# Reading the interface between a minibinder and Cas2

The starting design is a helical minibinder of 83 residues that lays its first two helices against the CRISPR-associated endoribonuclease Cas2 from Actinomycetes. All structures and binding effects here are computed, and none is measured.

Target sequence: MWCVVMFDLPVETKMERRAATQFRDLLLDQGFMMVQFSVYARYTPTLGGNRSSIEFIKKNIPAKGKVRILNLSDHQWTQSFHSYDSQIGNPNDGPTAPGALTLF

Starting binder: SREELYRAGATALTRLALRKMDEVESEDVQVGIVIIAFQVMNKFNREFIRRGIDTPEAAQRLLAESQRRMRREFDELLRAAAQ

Predicted complex (target, then binder):
């Protein structure tokens, strides 16, 4: 089971940019990893295994931020990264490597 | 800068997905929206690198392609869910 956090945070002012950075750092501290820009995920063996982390995240959402937290099954996770350009998808395909995303 | 062009495109795709999720109450449909969004975002990332995108014009063309695909797949998902 994958816990996925997707967000859109205001970043127009210096204070807003700092708050967005702090929120990303909070997600990393809670064991999430960056999957895409503004998309973080953490694997859990059970649906309830992330409850305390999710409550902590919810309490720390920056003002006017939009945050969605969803659970994906292992199958749904693999389906999310299946390439349409491939005739045969690899069910264990992961996201694009985080280093490649952070270089941009 | 290439980083700014990438981040602007990635942000626009995330916003499109979040806005679509706001239009539906079903958690199952919201998961479907996320699956589609990840597929489109992953393709956007791969094409951004493969095409060597480094101009605003090229970045906007790829973003527009990605948004059209994302909207089309959302519409198909919502039609299937209504049946």
């Amino acid at each position: 089971m994958w816990c996925v956090v997707m967000f859109d945070l205001p970043v127009e002012t210096k204070m807003e940019r700092r708050a967005a950075t702090q929120f990303r750092d909070l997600l990393l501290d809670q064991g999430f990893m960056m999957v895409q820009f503004s998309v973080y995920a953490r694997y859990t063996p059970t649906l309830g295994g992330n409850r305390s982390s999710i409550e902590f995240i919810k309490k720390n959402i920056p003002a006017k931020g939009k945050v969605r937290i969803l659970n994906l099954s292992d199958h749904q996770w693999t389906q999310s990264f299946h390439s349409y350009d491939s005739q045969i998808g690899n069910p264990n395909d992961g996201p694009t490597a985080p280093g490649a995303l952070t270089l941009f | 800068s290439r980083e700014e062009l990438y981040r602007a495109g990635a942000t626009a795709l995330t916003r499109l997905a979040l806005r679509k999720m706001d239009e539906v109450e079903s958690e199952d449909v919201q998961v479907g929206i996320v699956i589609i969004a990840f597929q489109v975002m992953n393709k956007f990332n791969r094409e951004f690198i493969r095409r060597g995108i480094d101009t605003p014009e090229a970045a906007q063309r790829l973003l527009a392609e990605s948004q059209r695909r994302m909207r089309r797949e959302f519409d198909e998902l919502l039609r299937a869910a209504a049946q």

On binder helix 1, Leu18 and Met21 rest on the target's strands, while Arg15 forms a salt bridge with target Asp8, and Asp22 with target Lys66 and Arg68. Helix 2 presents Val31, Val34, Ile35 and Phe38 to a target surface that includes Val4, Met6, Leu70, Leu72 and Gln76. The binder's N-terminal end meets Phe104 in the target's C-terminal tail. Each mutant is compared with the incumbent, the best design so far.

## 1. N42G

With N42G, the design is about as likely to bind as before, by the model. Asn42 on binder helix 2 hydrogen-bonds to target Thr96, whereas glycine makes no lasting contact, so that bond appears dispensable. The starting design remains the incumbent.

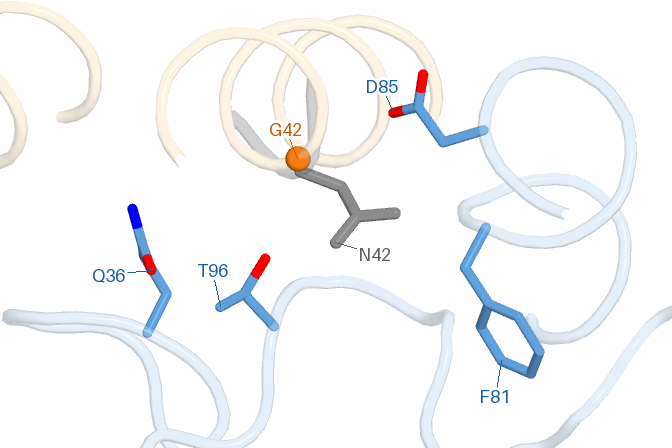
N42G, with the old side chain in gray, the new residue in orange, and target Gln36, Phe81, Asp85 and Thr96 in blue. Dashes in these pictures mark polar contacts in a single prediction; only those that persist from model to model count as bonds in the text.

## 2. A10R

The model rates A10R less likely to bind. Ala10 on binder helix 1 only grazes target Phe37, and the mutant cannot be placed reliably. A long, charged side chain probably lacks room here: light contact need not mean free space.

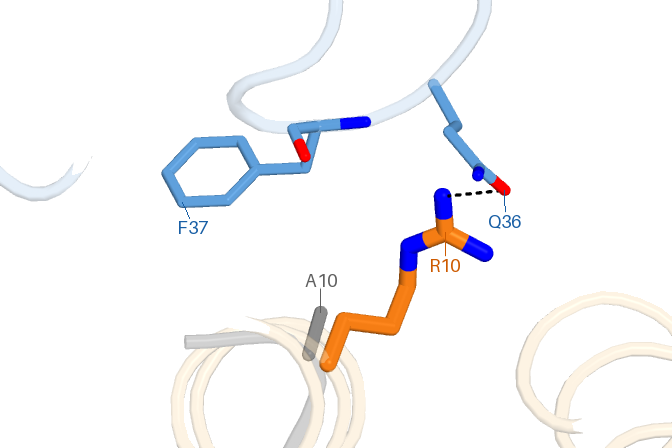
A10R beside target Gln36 and Phe37.

## 3. M21R and I35P

Together, M21R and I35P make binding far less likely in the model. Binder Met21 lies against target Met6, Arg68 and Leu70, and binder Ile35 against target Gln76 and Gln79; the mutant has no dependable placement. Arginine may be repelled by target Arg68, and proline may distort helix 2, but their effects cannot be separated.

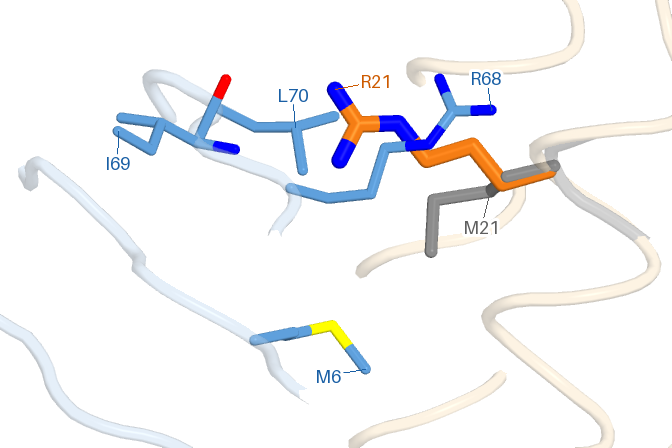
M21R, laid onto the incumbent's pose, near target Met6, Arg68 and Leu70.

## 4. R46H

R46H leaves the predicted chance of binding about the same. Arg46 on binder helix 2 merely brushes target Ser83 and Thr96, and histidine finds no steady partner. Nearby, binder Asn42 loses its hydrogen bond while Asn45 and Ile49 gain contacts with the target's tail, perhaps an even trade.

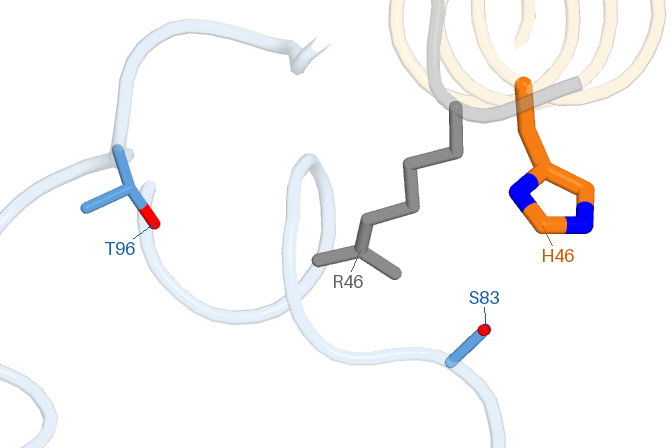
R46H beside target Ser83 and Thr96.

## 5. Q30V

By the model, Q30V is about as likely to bind as the incumbent. Gln30 on binder helix 2 skims target Arg68 and Leu70, and valine skims only Arg68. A backbone hydrogen bond between binder Gln39 and target Ser80 also disappears, at no evident cost.

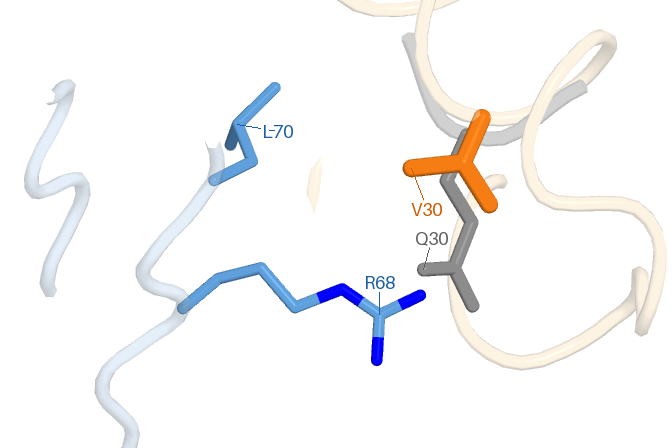
Q30V near target Arg68 and Leu70.

## 6. R69I

The computed likelihood of binding hardly moves with R69I. Arg69, on binder helix 3, leans on target Tyr84. Isoleucine gives up this contact, and binder Asn42 again loses its bond to target Thr96, suggesting that neither interaction is essential.

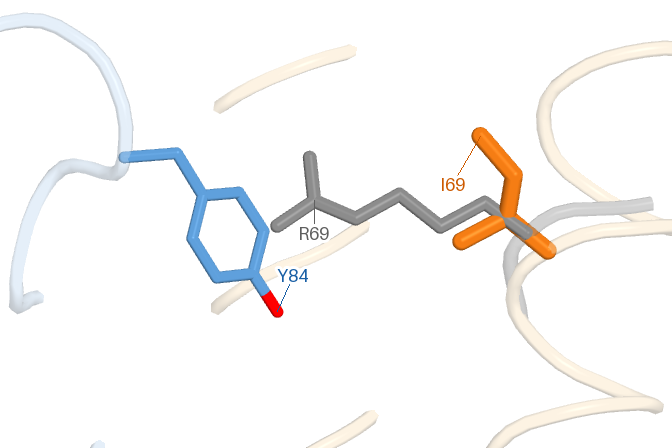
R69I beside target Tyr84.

## 7. F48Y

F48Y makes binding neither clearly more nor less likely in the model. From binder helix 2, either ring sits against target Phe104. Tyrosine preserves the aromatic surface, and its hydroxyl seems to add little.

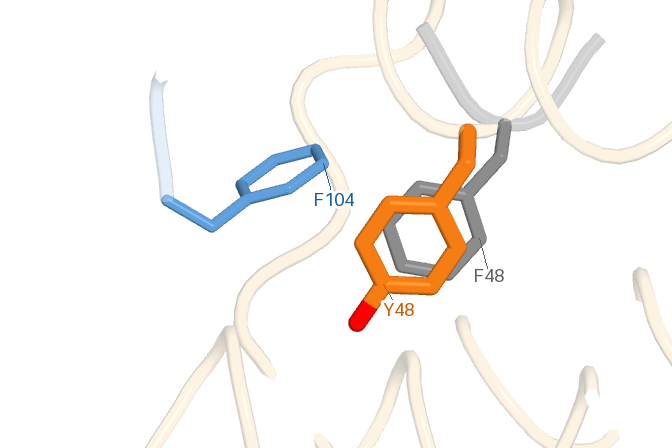
F48Y beside target Phe104.

## 8. V31Y

The V31Y mutant is far less likely to bind, according to the model. Val31 on binder helix 2 nestles against target Leu72 and Gln76, and with tyrosine no trustworthy complex emerges. The large ring plausibly overfills a space suited to a compact side chain.

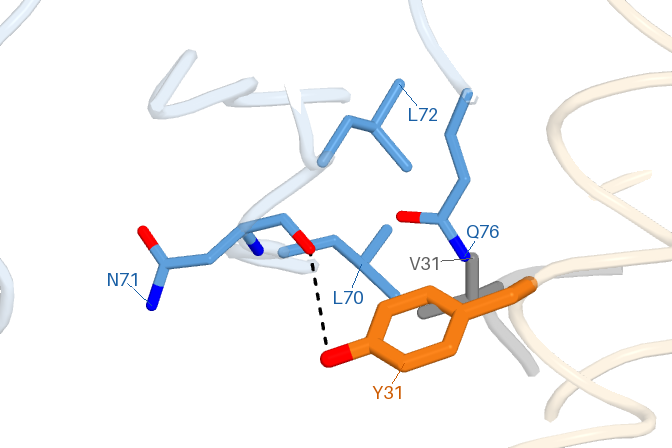
V31Y among target Leu70, Asn71, Leu72 and Gln76.

## 9. R2L

For R2L, the model finds binding about equally likely. Arg2, early in binder helix 1, touches target Phe104, while leucine holds no stable contact. This edge of the interface seems to contribute little.

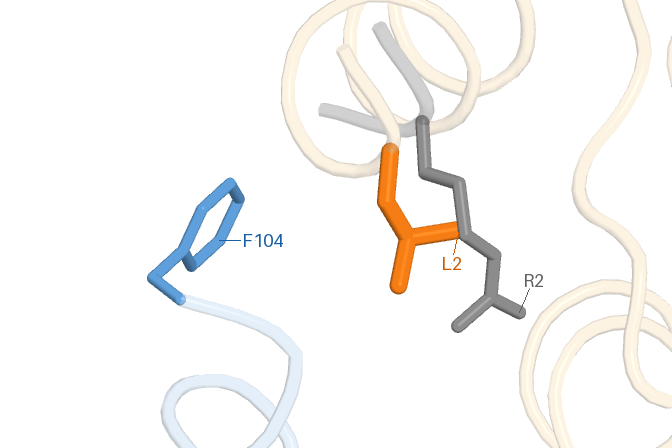
R2L near target Phe104.

## 10. V31K

V31K lowers the modelled likelihood of binding. The fit of binder Val31 against target Leu72 and Gln76 gives way to an uncertain arrangement. Lysine is long and charged, so, together with tyrosine, it suggests that this site prefers something small and nonpolar.

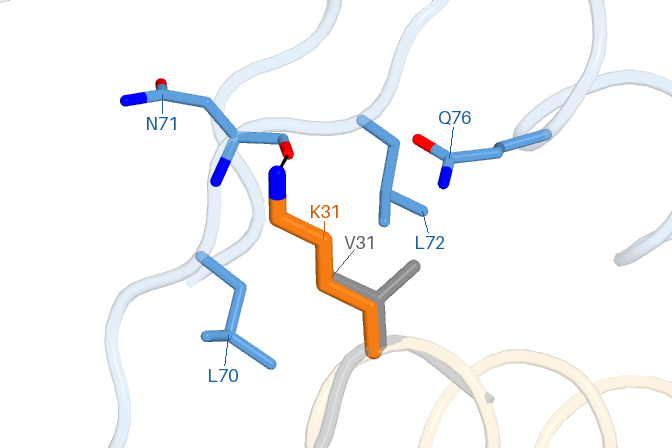
V31K among target Leu70, Asn71, Leu72 and Gln76.

## 11. M21E

Binding is predicted to be far less likely with M21E. Met21 on binder helix 1 covers target Met6 and Leu70 and makes a backbone hydrogen bond to target Arg68; the mutant cannot be positioned with confidence. Although that arginine offers an opposite charge, burying a carboxylate among hydrophobic neighbours probably costs too much.

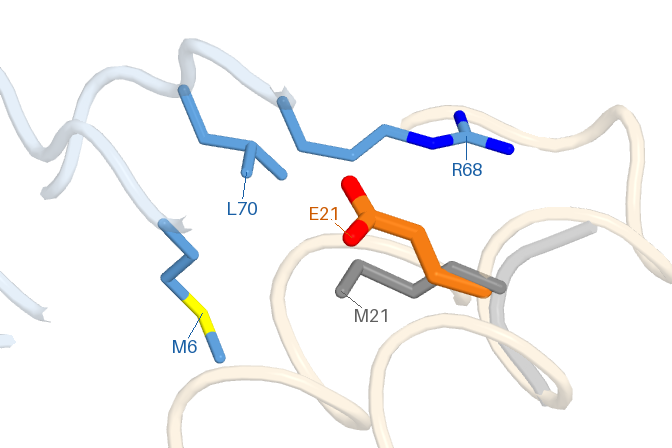
M21E, laid onto the incumbent's pose, with target Met6, Arg68 and Leu70.

## 12. M21Y and N42K

Combining M21Y with N42K gives a mutant the model considers far less likely to bind. No reliable complex shows what becomes of binder Met21's packing or Asn42's hydrogen bond. A rigid ring may fit poorly where methionine can bend, or lysine may crowd the region around target Thr96, but neither mutation is tested alone.

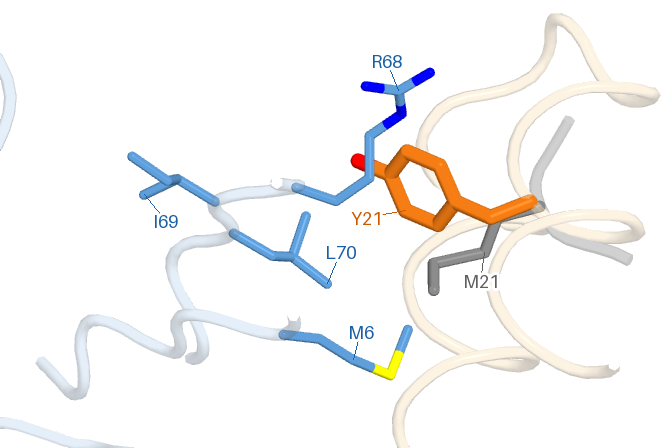
M21Y near target Met6, Arg68, Ile69 and Leu70.

## 13. Y6F and R7Q

With Y6F and R7Q, the design is more likely to bind, by the model, and replaces the start as the incumbent. On binder helix 1, Tyr6 lies against target Phe104, whereas Phe6 meets target Pro98. Gln7 keeps the contact that binder Arg7 makes with target Phe37. Shedding a hydroxyl and a charge may suit these nonpolar loop residues, though the credit belongs to the pair.

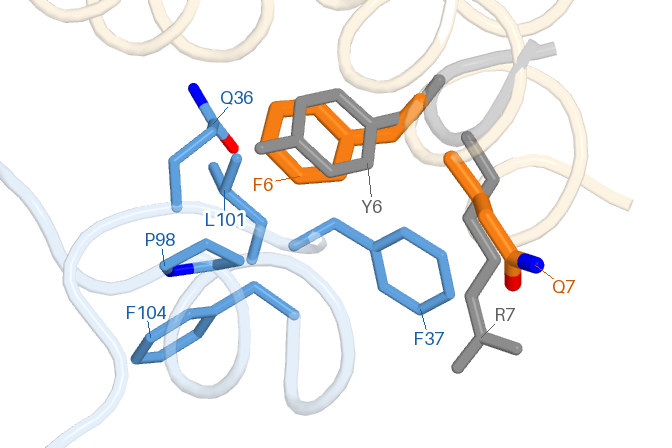
Y6F and R7Q with target Phe37, Pro98, Leu101 and Phe104.

## 14. L18D

Adding L18D leaves the design far less likely to bind in the model. Leu18 on binder helix 1 sits among target Phe7, Asp8, Lys66 and Arg68, and the mutant has no convincing placement. Aspartate removes hydrophobic surface and would bring a negative charge near target Asp8, either of which could explain the drop.

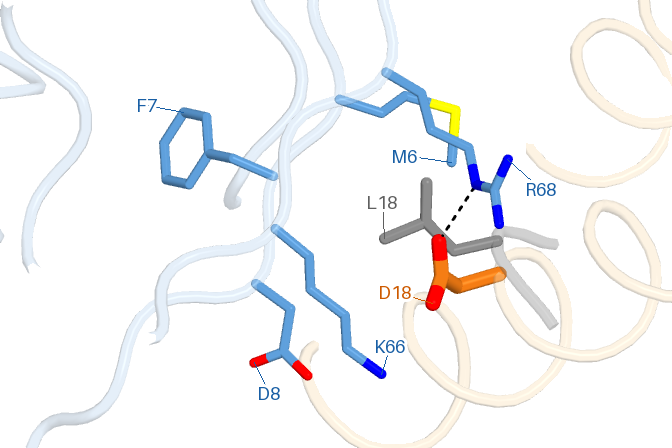
L18D among target Phe7, Asp8, Lys66 and Arg68.

## 15. E3R

The model judges E3R far more likely to bind, and the mutation joins Y6F and R7Q in the incumbent. Glu3 on binder helix 1 has no steady partner, but arginine hydrogen-bonds to the backbone of target Thr102 and Phe104 and rests against Leu103. Its reach and hydrogen-bond donors may help secure the tail. Among other shifts, binder Lys43 gains a salt bridge with target Asp85, and binder Phe38 loses contact with target Phe81.

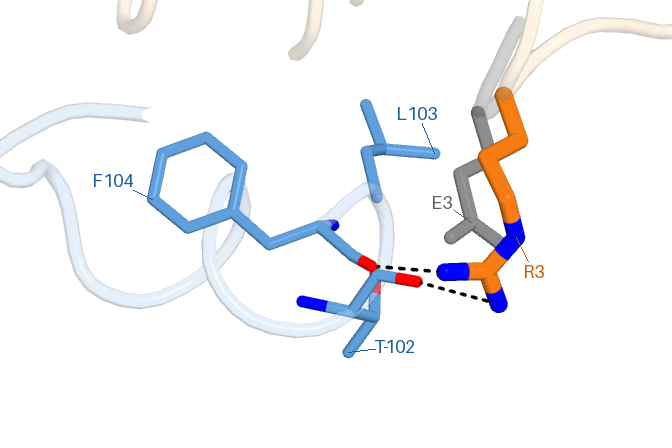
E3R beside target Thr102, Leu103 and Phe104.

## 16. F38L

F38L makes binding more likely by the model and is kept. On binder helix 2, leucine retains the ring's contacts with target Val39 and Ser80 but loses Val4. Binder Gln7, Ala10 and Thr14 gain contacts with target Phe104, Phe37 and Met6, respectively. Meanwhile, binder Met21 lets go of target Met6 and Leu70, and binder Asp22 of target Lys66. The smaller side chain may let the helices settle differently, although this mixed exchange does not fully explain the gain.

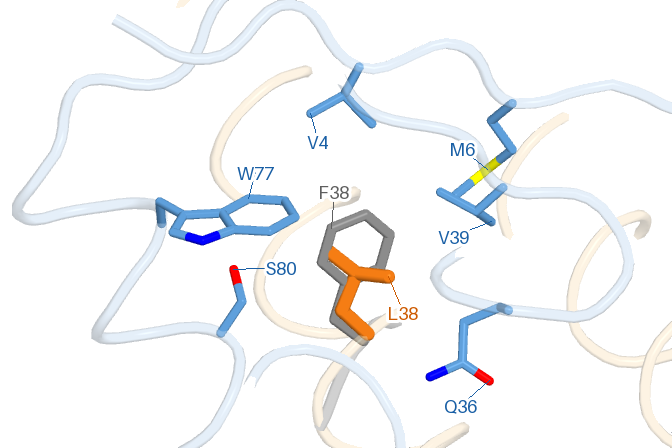
F38L among target Val4, Met6, Val39 and Ser80.

## What the predictions favor

The best design carries E3R, Y6F, R7Q and F38L. By the model, it is far more likely to bind than the start, and its interface is confidently predicted.

Final binder: SRRELFQAGATALTRLALRKMDEVESEDVQVGIVIIALQVMNKFNREFIRRGIDTPEAAQRLLAESQRRMRREFDELLRAAAQ

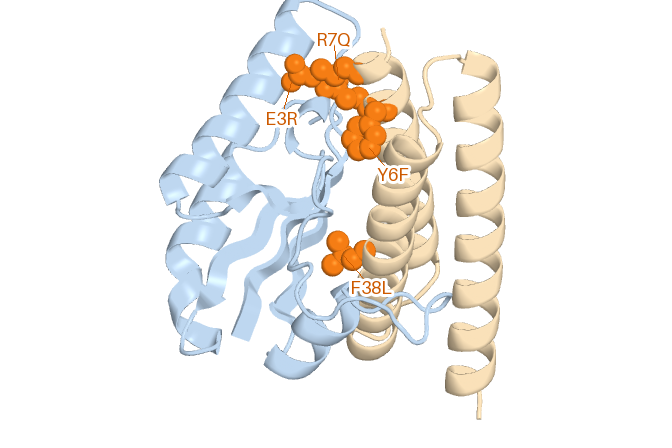
The final complex, with the target in pale blue, the binder in pale orange, and the side chains changed by E3R, Y6F, R7Q and F38L as orange spheres.

The predictions favor a nonpolar centre on the binder: Leu18 and Met21 against the target's strands, and Val31, Val34, Ile35 and Leu38 along helix 2. Position 31 does best with compact valine, and position 38 prefers leucine to phenylalanine. Salt bridges from binder Arg15 to target Asp8 and from binder Asp22 to target Arg68 flank this centre, though no mutant tests them.

Toward the target's tail and Phe37, the favored binder residues are arginine at 3, phenylalanine at 6 paired with glutamine at 7, and a small alanine at 10. In the final complex, binder Arg3 rests on target Leu103, while binder Gln7 supplies the hydrogen bonds to the tail's backbone.

Binder positions 2, 30, 42, 46, 48 and 69 each tolerate the mutation tried there alone. The predictions argue against negative charge at 18 or 21 and against long or bulky side chains at 10 or 31, and general chemistry cautions against proline within helix 2.